User: The target is a glutaredoxin domain-containing protein from Pentapetalae: MDTLRPLVDEKPVVIFSKNSTDPVSHSMKHLFISYGANPIVYELNELSNRQEVENALGTMGHVPSVPAIFIGGNFIGGANDVISLQVRGELAQRLIDARAIWVWNGDR

The starting binder is a nanobody: QVQLVESGGGLVQAGGSLRLSCAASGFTYSILMSHWYRQAPGKEREWVAAIDNDGGQTHYADSVKGRFTISRDNAKNTVYLQMNSLKPEDTAVYYCNVVYITGDPTLGSYWGQGTQVTVSS

In silico complex, binder last:
Amino acid sequence: MDTLRPLVDEKPVVIFSKNSTDPVSHSMKHLFISYGANPIVYELNELSNRQEVENALGTMGHVPSVPAIFIGGNFIGGANDVISLQVRGELAQRLIDARAIWVWNGDR
Amino acid sequence: QVQLVESGGGLVQAGGSLRLSCAASGFTYSILMSHWYRQAPGKEREWVAAIDNDGGQTHYADSVKGRFTISRDNAKNTVYLQMNSLKPEDTAVYYCNVVYITGDPTLGSYWGQGTQVTVSS
């Protein structure tokens, strides 16, 4: 986790992807943009410390053949875990709590 | 059975226009997002454009922004790519891709077979 901390704290939504061609990773990026977030995407094949990052992700029980997603510095899981939050109606609140987006509440 | 069929490719002179279609059939799951990708000879496949299923929001690669427009006709389950001001560098096989949500919500992706676009100088 020490290796990941600088990367996952840089933005409220952080996506680690296998490569730049994966449609699921692109869909996740654009899903967060549609919520009003500004995700950062790290392509593992482009990282100078790739092996360290892959090792750290591996300790979380996740292989980076599917996007690995962090919200508010917390590991959410892969794309399926994000879509589970969405279908339960919980994704927006996670993004608000992480200050990745904000809700306009007319009296607050 | 699920099918994605691209059409509309062909040979066109630089500065010309083409409209690609991607007709989807056999999907029993919700579509999250539709994409266009392209692959030029000797290059990796690259993302071109996307359209969200719900909001109709569109997203474009910098190399095509202002020249290409993605759109959708939900009644026909068809996604379009209008390509204007075509350049020889746009020569590629264009692929449609759909990302969908299954009932246990998991994501799946399906590729079309591709349509050739050739832009001559």

Where does it sit?

Advisor: It covers the target's loop S20 to D22 and helical residues from P23 to S34 and from A79 to V87. Numbering runs sequentially along each chain, without an antibody scheme. All structures and outcomes here are predicted rather than measured, so real binding may differ.

User: The binder's L107, in CDR3, rests against target A79 and I83, and its backbone hydrogen-bonds to N80. Would L to F at position 107 bind better or worse than the starting design?

Advisor: Worse, the prediction says. The ring adds contact with target V24 and M28, but hydrogen bonds to T21, H30 and S34 disappear, despite a new one to H26. The extra bulk may shift the whole binder.

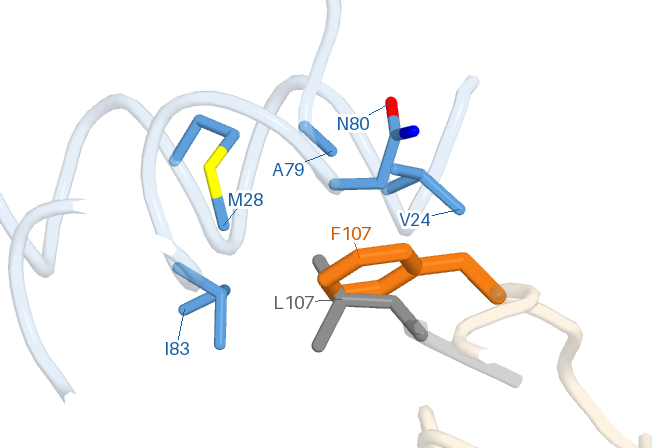
L to F at position 107 near target V24, M28 and I83, with the old side chain gray, the new one orange and target residues blue. Only one of the repeated predictions is pictured each time, with dashes for its possible hydrogen bonds; the text follows the consensus of the predictions, so the two can differ.

User: In CDR3, V99 touches target P23 and S27, and I101 touches I83. Would V to L at position 99 plus I to F at position 101 tighten or loosen the grip?

Advisor: Loosen it greatly, as modelled. No reliable bound arrangement emerges. Both side chains grow, so crowding is plausible, though this pair cannot show which is responsible.

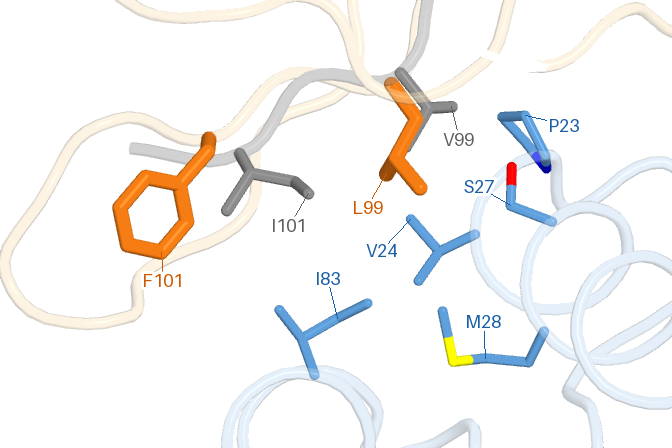
V to L at position 99 and I to F at position 101, near target P23, S27 and I83.

User: In CDR2, D52 hydrogen-bonds to target S34, and H59 to target H30. With D to T at position 52 and H to E at position 59, does the binder hold on differently?

Advisor: Yes, it is predicted to lose hold. E59 keeps the bond to target H30 and forms a salt bridge with K29, but T52 gives up S34 and only grazes H30. The new charge pair apparently cannot offset the other changes.

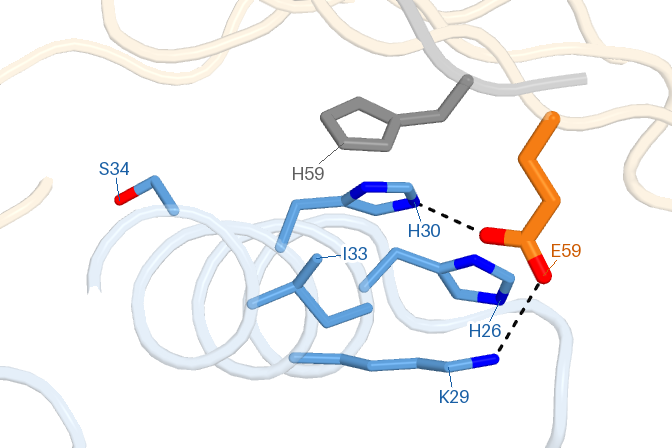
H to E at position 59, near target K29 and H30.

User: Back to L107, beside target A79 and I83. What is your estimate for L to R at position 107: does it strengthen, weaken or preserve binding?

Advisor: It weakens it sharply, by this estimate, with no dependable placement of the binder. A long, charged side chain probably suits this nonpolar patch poorly.

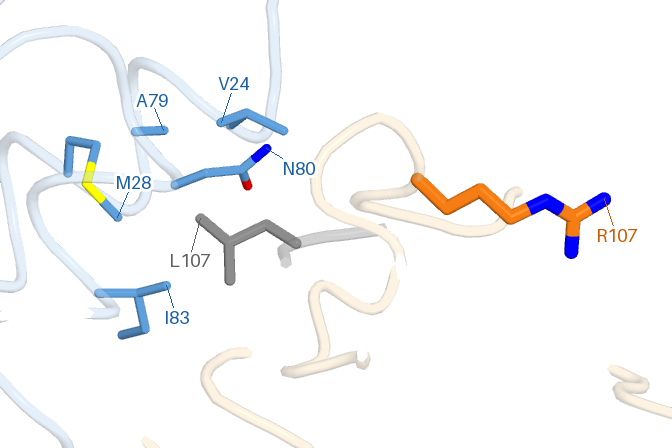
L to R at position 107, overlaid on the earlier design's pose near target A79 and I83.

User: V99 meets target P23 and S27, and L107 meets A79 and I83. Would V to I at position 99 with L to I at position 107 bind better or worse?

Advisor: Worse, by prediction. Both isoleucines reach target V24, but I107 loses I83, and the binder's D52 loses its bond to target S34. Shape seems to matter even among similar hydrophobic residues.

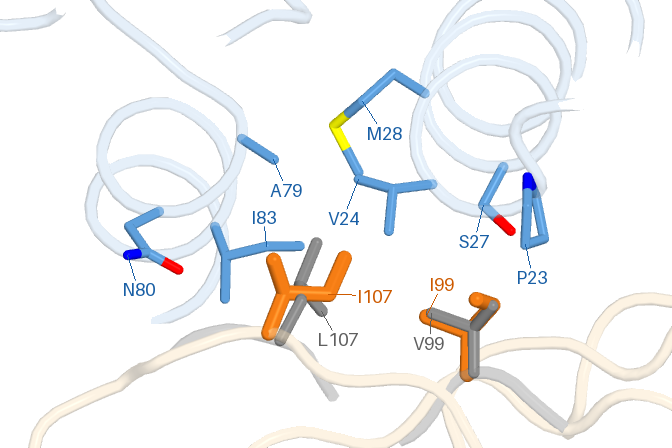
V to I at position 99 and L to I at position 107, near target P23, V24 and A79.

User: The binder's S34, in CDR1, makes no lasting target contact, while P105 in CDR3 lies against target I83, S84 and V87. Would S to T at position 34 and P to F at position 105 tighten or loosen the grip?

Advisor: Tighten it, as computed, so this variant becomes the running best. F105 keeps proline's partners and adds target N80, while T34 stays off the target. Broader coverage of the helix may outweigh the hydrogen bonds lost to target H30 and N80, though neither mutation is tested alone.

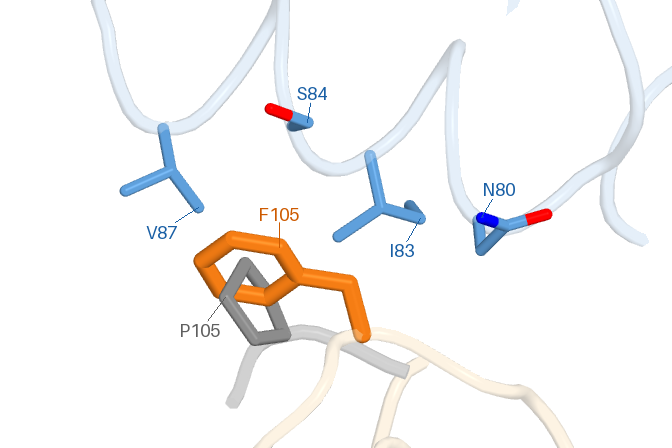
P to F at position 105, near target N80, I83, S84 and V87.

User: F105 now spans target N80, I83, S84 and V87, and L107 touches V24, A79 and I83. With F to L at position 105 and L to F at position 107, does the hold change?

Advisor: Yes, the predicted hold is far weaker. L105 retains only target S84. F107 spreads onto M28 and N80, but a ring there apparently cannot replace one at 105.

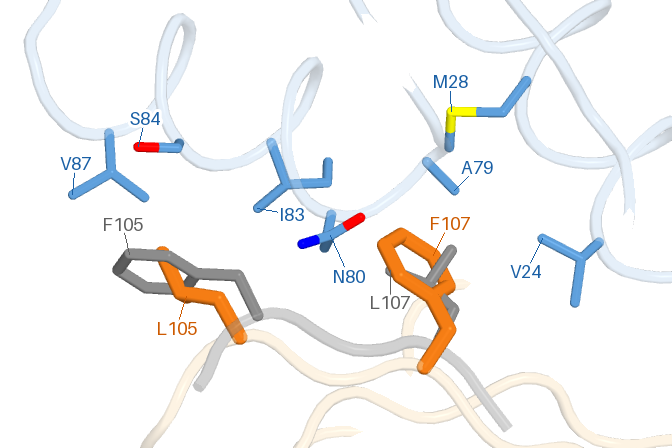
F to L at position 105 and L to F at position 107, near target M28, I83 and S84.

User: V99 sits against target P23, and I101 against I83. Do V to Y at position 99 and I to Y at position 101 strengthen, weaken or preserve binding?

Advisor: They weaken it severely, by this estimate, leaving no credible complex. The tyrosines probably need more room than these positions offer.

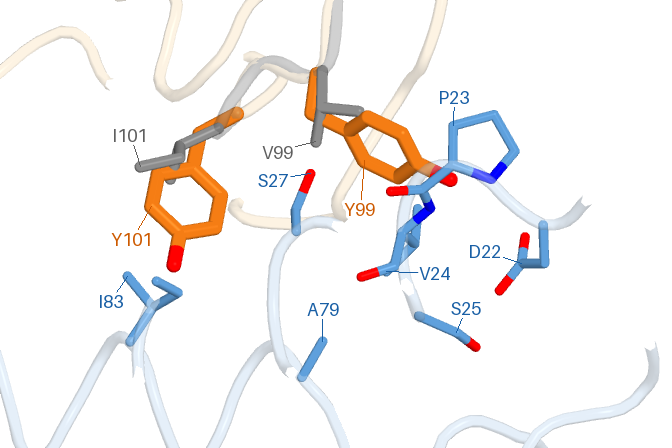
V to Y at position 99 and I to Y at position 101, overlaid on the earlier pose near target P23 and I83.

User: S109, in CDR3, touches target P23. Would S to A at position 109 bind better or worse than the running best?

Advisor: Neither; the prediction is about the same. Alanine still touches target P23, so the hydroxyl looks dispensable. The running best keeps serine.

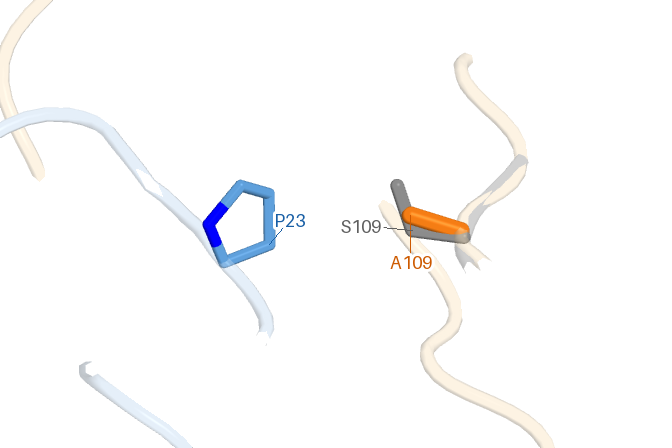
S to A at position 109, beside target P23.

User: L32, in CDR1, contacts target I83, while H59 leans on target H30 and hydrogen-bonds to target S34. Would L to P at position 32 with H to K at position 59 tighten or loosen the grip?

Advisor: Loosen it drastically, as modelled, with no trustworthy pose. Proline could distort CDR1, or lysine could be a poor substitute for the histidine ring; the two effects cannot be separated.

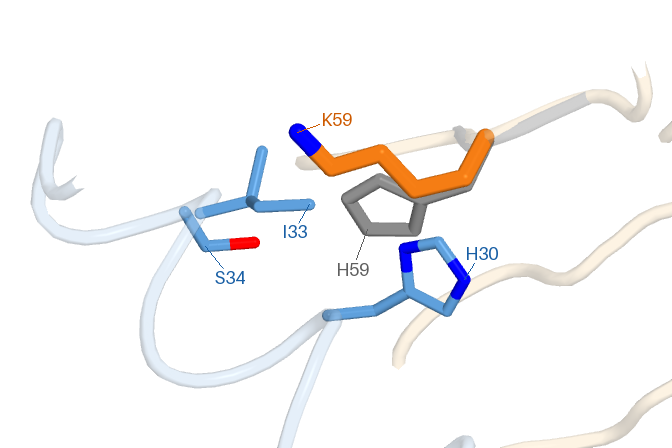
H to K at position 59, overlaid on the earlier pose near target H30 and S34.

User: N53, in CDR2, has no stable target contact, and S109 meets target P23. If we swap in N to L at position 53 and S to G at position 109, does the hold change?

Advisor: Yes, it is expected to slip. Neither new residue engages the target. Glycine gives up P23 and may make CDR3 floppier, though L53 could contribute indirectly.

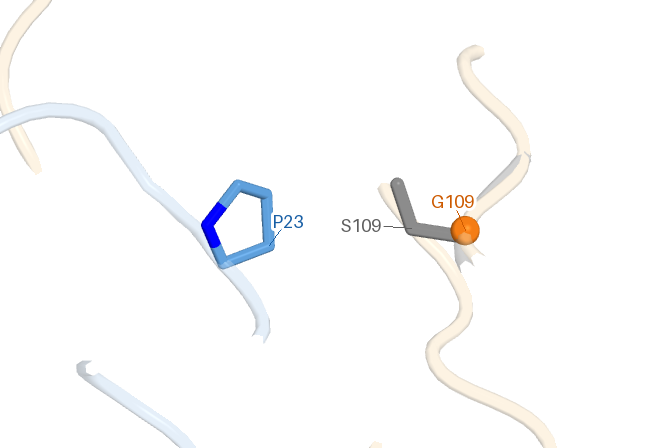
S to G at position 109, beside target P23.

User: N97, in CDR3, and S109 both touch target P23. What is your estimate for N to G at position 97 with S to Q at position 109?

Advisor: Binding weakens greatly, by this estimate. G97 loses contact, and Q109 merely brushes target P23 and V24. Together they probably undo the close fit around that proline.

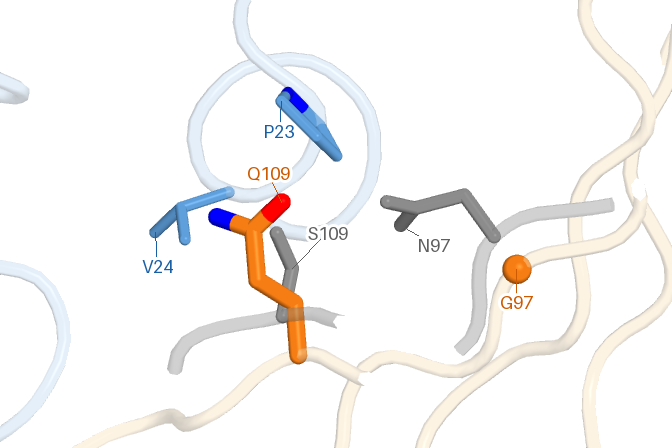
N to G at position 97 and S to Q at position 109, near target P23 and V24.

User: L32 touches target I83, while D104 in CDR3 has no persistent contact. Would L to K at position 32 with D to Y at position 104 bind better or worse?

Advisor: Far worse, the prediction says. K32 trades target I83 for a hydrogen bond to Q86, and Y104 hardly reaches N80. Putting a charge in place of a nonpolar contact may be costly, although the tyrosine could share the blame.

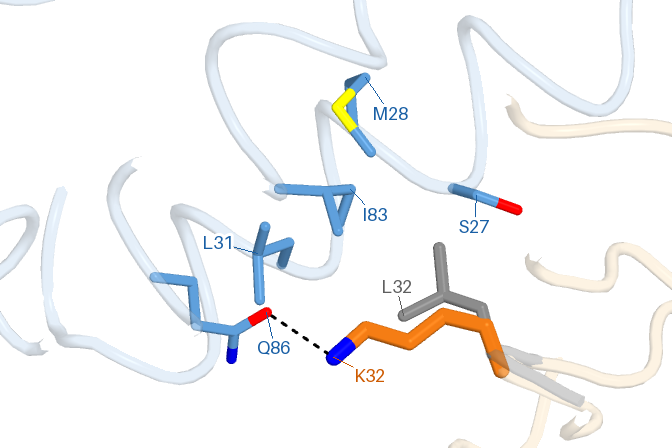
L to K at position 32, near target I83 and Q86.

User: V99 rests on target P23. Would V to L at position 99, by itself, tighten or loosen the grip?

Advisor: Loosen it greatly, as computed, and the binder finds no convincing position. Isoleucine at least preserved a pose earlier, so this spot may need a compact side chain that branches close to the backbone.

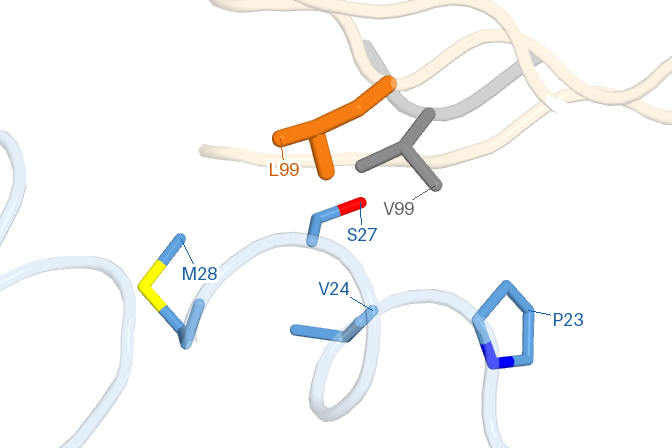
V to L at position 99, near target P23, V24 and S27.

User: D52 hydrogen-bonds to target S34, and L107 contacts V24, A79 and I83. With D to Q at position 52 and L to T at position 107, does the binder hold on differently?

Advisor: Yes, its predicted hold weakens. Q52 preserves the bond, but T107 keeps only target A79. The smaller, more polar threonine probably leaves the hydrophobic patch underfilled.

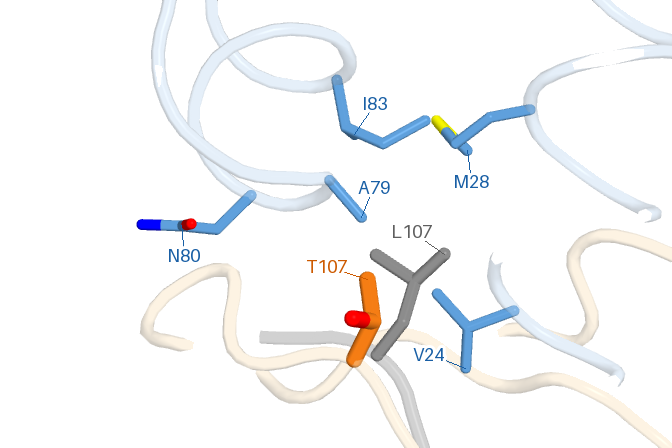
L to T at position 107, near target V24, A79 and I83.

User: H35, in CDR1, lies against target H26 and S27 and hydrogen-bonds to S27. Does H to Y at position 35 strengthen, weaken or preserve binding?

Advisor: It weakens it sharply, by this estimate, and no well-defined complex results. Tyrosine is probably too long to fit against the helix and reproduce that bond.

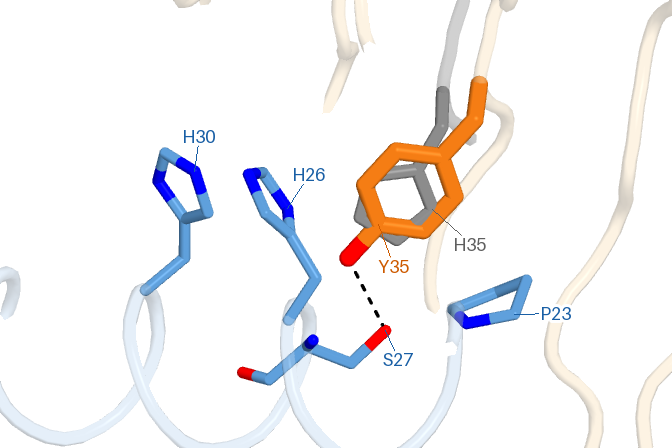
H to Y at position 35, overlaid on the earlier pose near target H26 and S27.

User: F105 covers target N80, I83, S84 and V87. Would F to W at position 105 bind better or worse than the running best?

Advisor: Neither; it is predicted to be about equal. Tryptophan covers the same residues, suggesting room for a larger ring but no benefit from it. F105 stays.

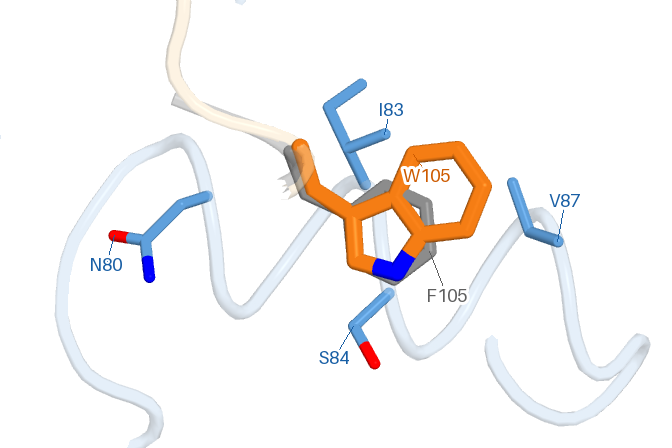
F to W at position 105, near target N80, I83, S84 and V87.

User: L32 contacts target I83. Would L to F at position 32 tighten or loosen the grip?

Advisor: Tighten it, as modelled, making this the running best. F32 keeps target I83 and adds S27, M28 and L31. The ring likely fills a largely hydrophobic space between the two helices.

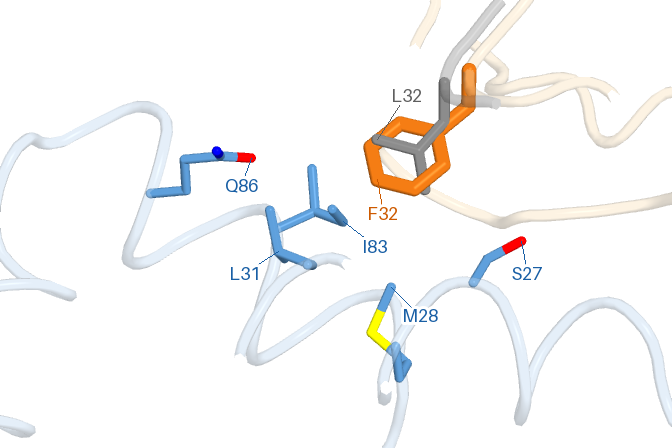
L to F at position 32, near target S27, M28, L31 and I83.

User: Which design comes out best overall?

Advisor: The one carrying L to F at position 32, S to T at position 34 and P to F at position 105. It is predicted to bind far better than the start, with a confidently modelled interface: QVQLVESGGGLVQAGGSLRLSCAASGFTYSIFMTHWYRQAPGKEREWVAAIDNDGGQTHYADSVKGRFTISRDNAKNTVYLQMNSLKPEDTAVYYCNVVYITGDFTLGSYWGQGTQVTVSS

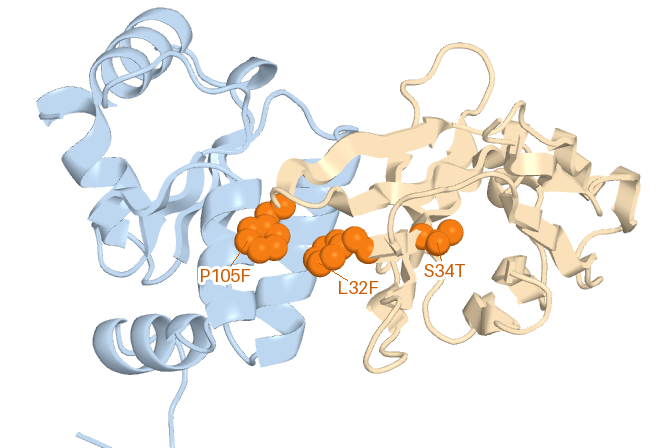
The final complex, with the target pale blue, the binder pale orange and side chains that differ from the start as orange spheres.

User: What does this target want from a binder?

Advisor: The predictions favor aromatic rings around target I83: phenylalanine at binder position 32, reaching M28 and L31, and phenylalanine or tryptophan at 105, stretching from N80 to V87. Alongside them, I101 meets target I83, and leucine is the preferred fit at 107, against V24 and A79.

Target P23 appears to want a snug surround, supplied by the binder's N97, V99, serine or alanine at 109, and framework Y37 and W111. The binder's M33, W47 and H59 cover target H30. Hydrogen bonds run from binder H35 to target S27, Y37 to the backbone of T21, and D52 and Q57 to target S34.

The predictions discourage longer side chains at binder positions 35 and 99, and a ring or positive charge at 107. Less certainly, since these mutations come in pairs, they also discourage glycine at 97 or 109 and lysine or proline at 32.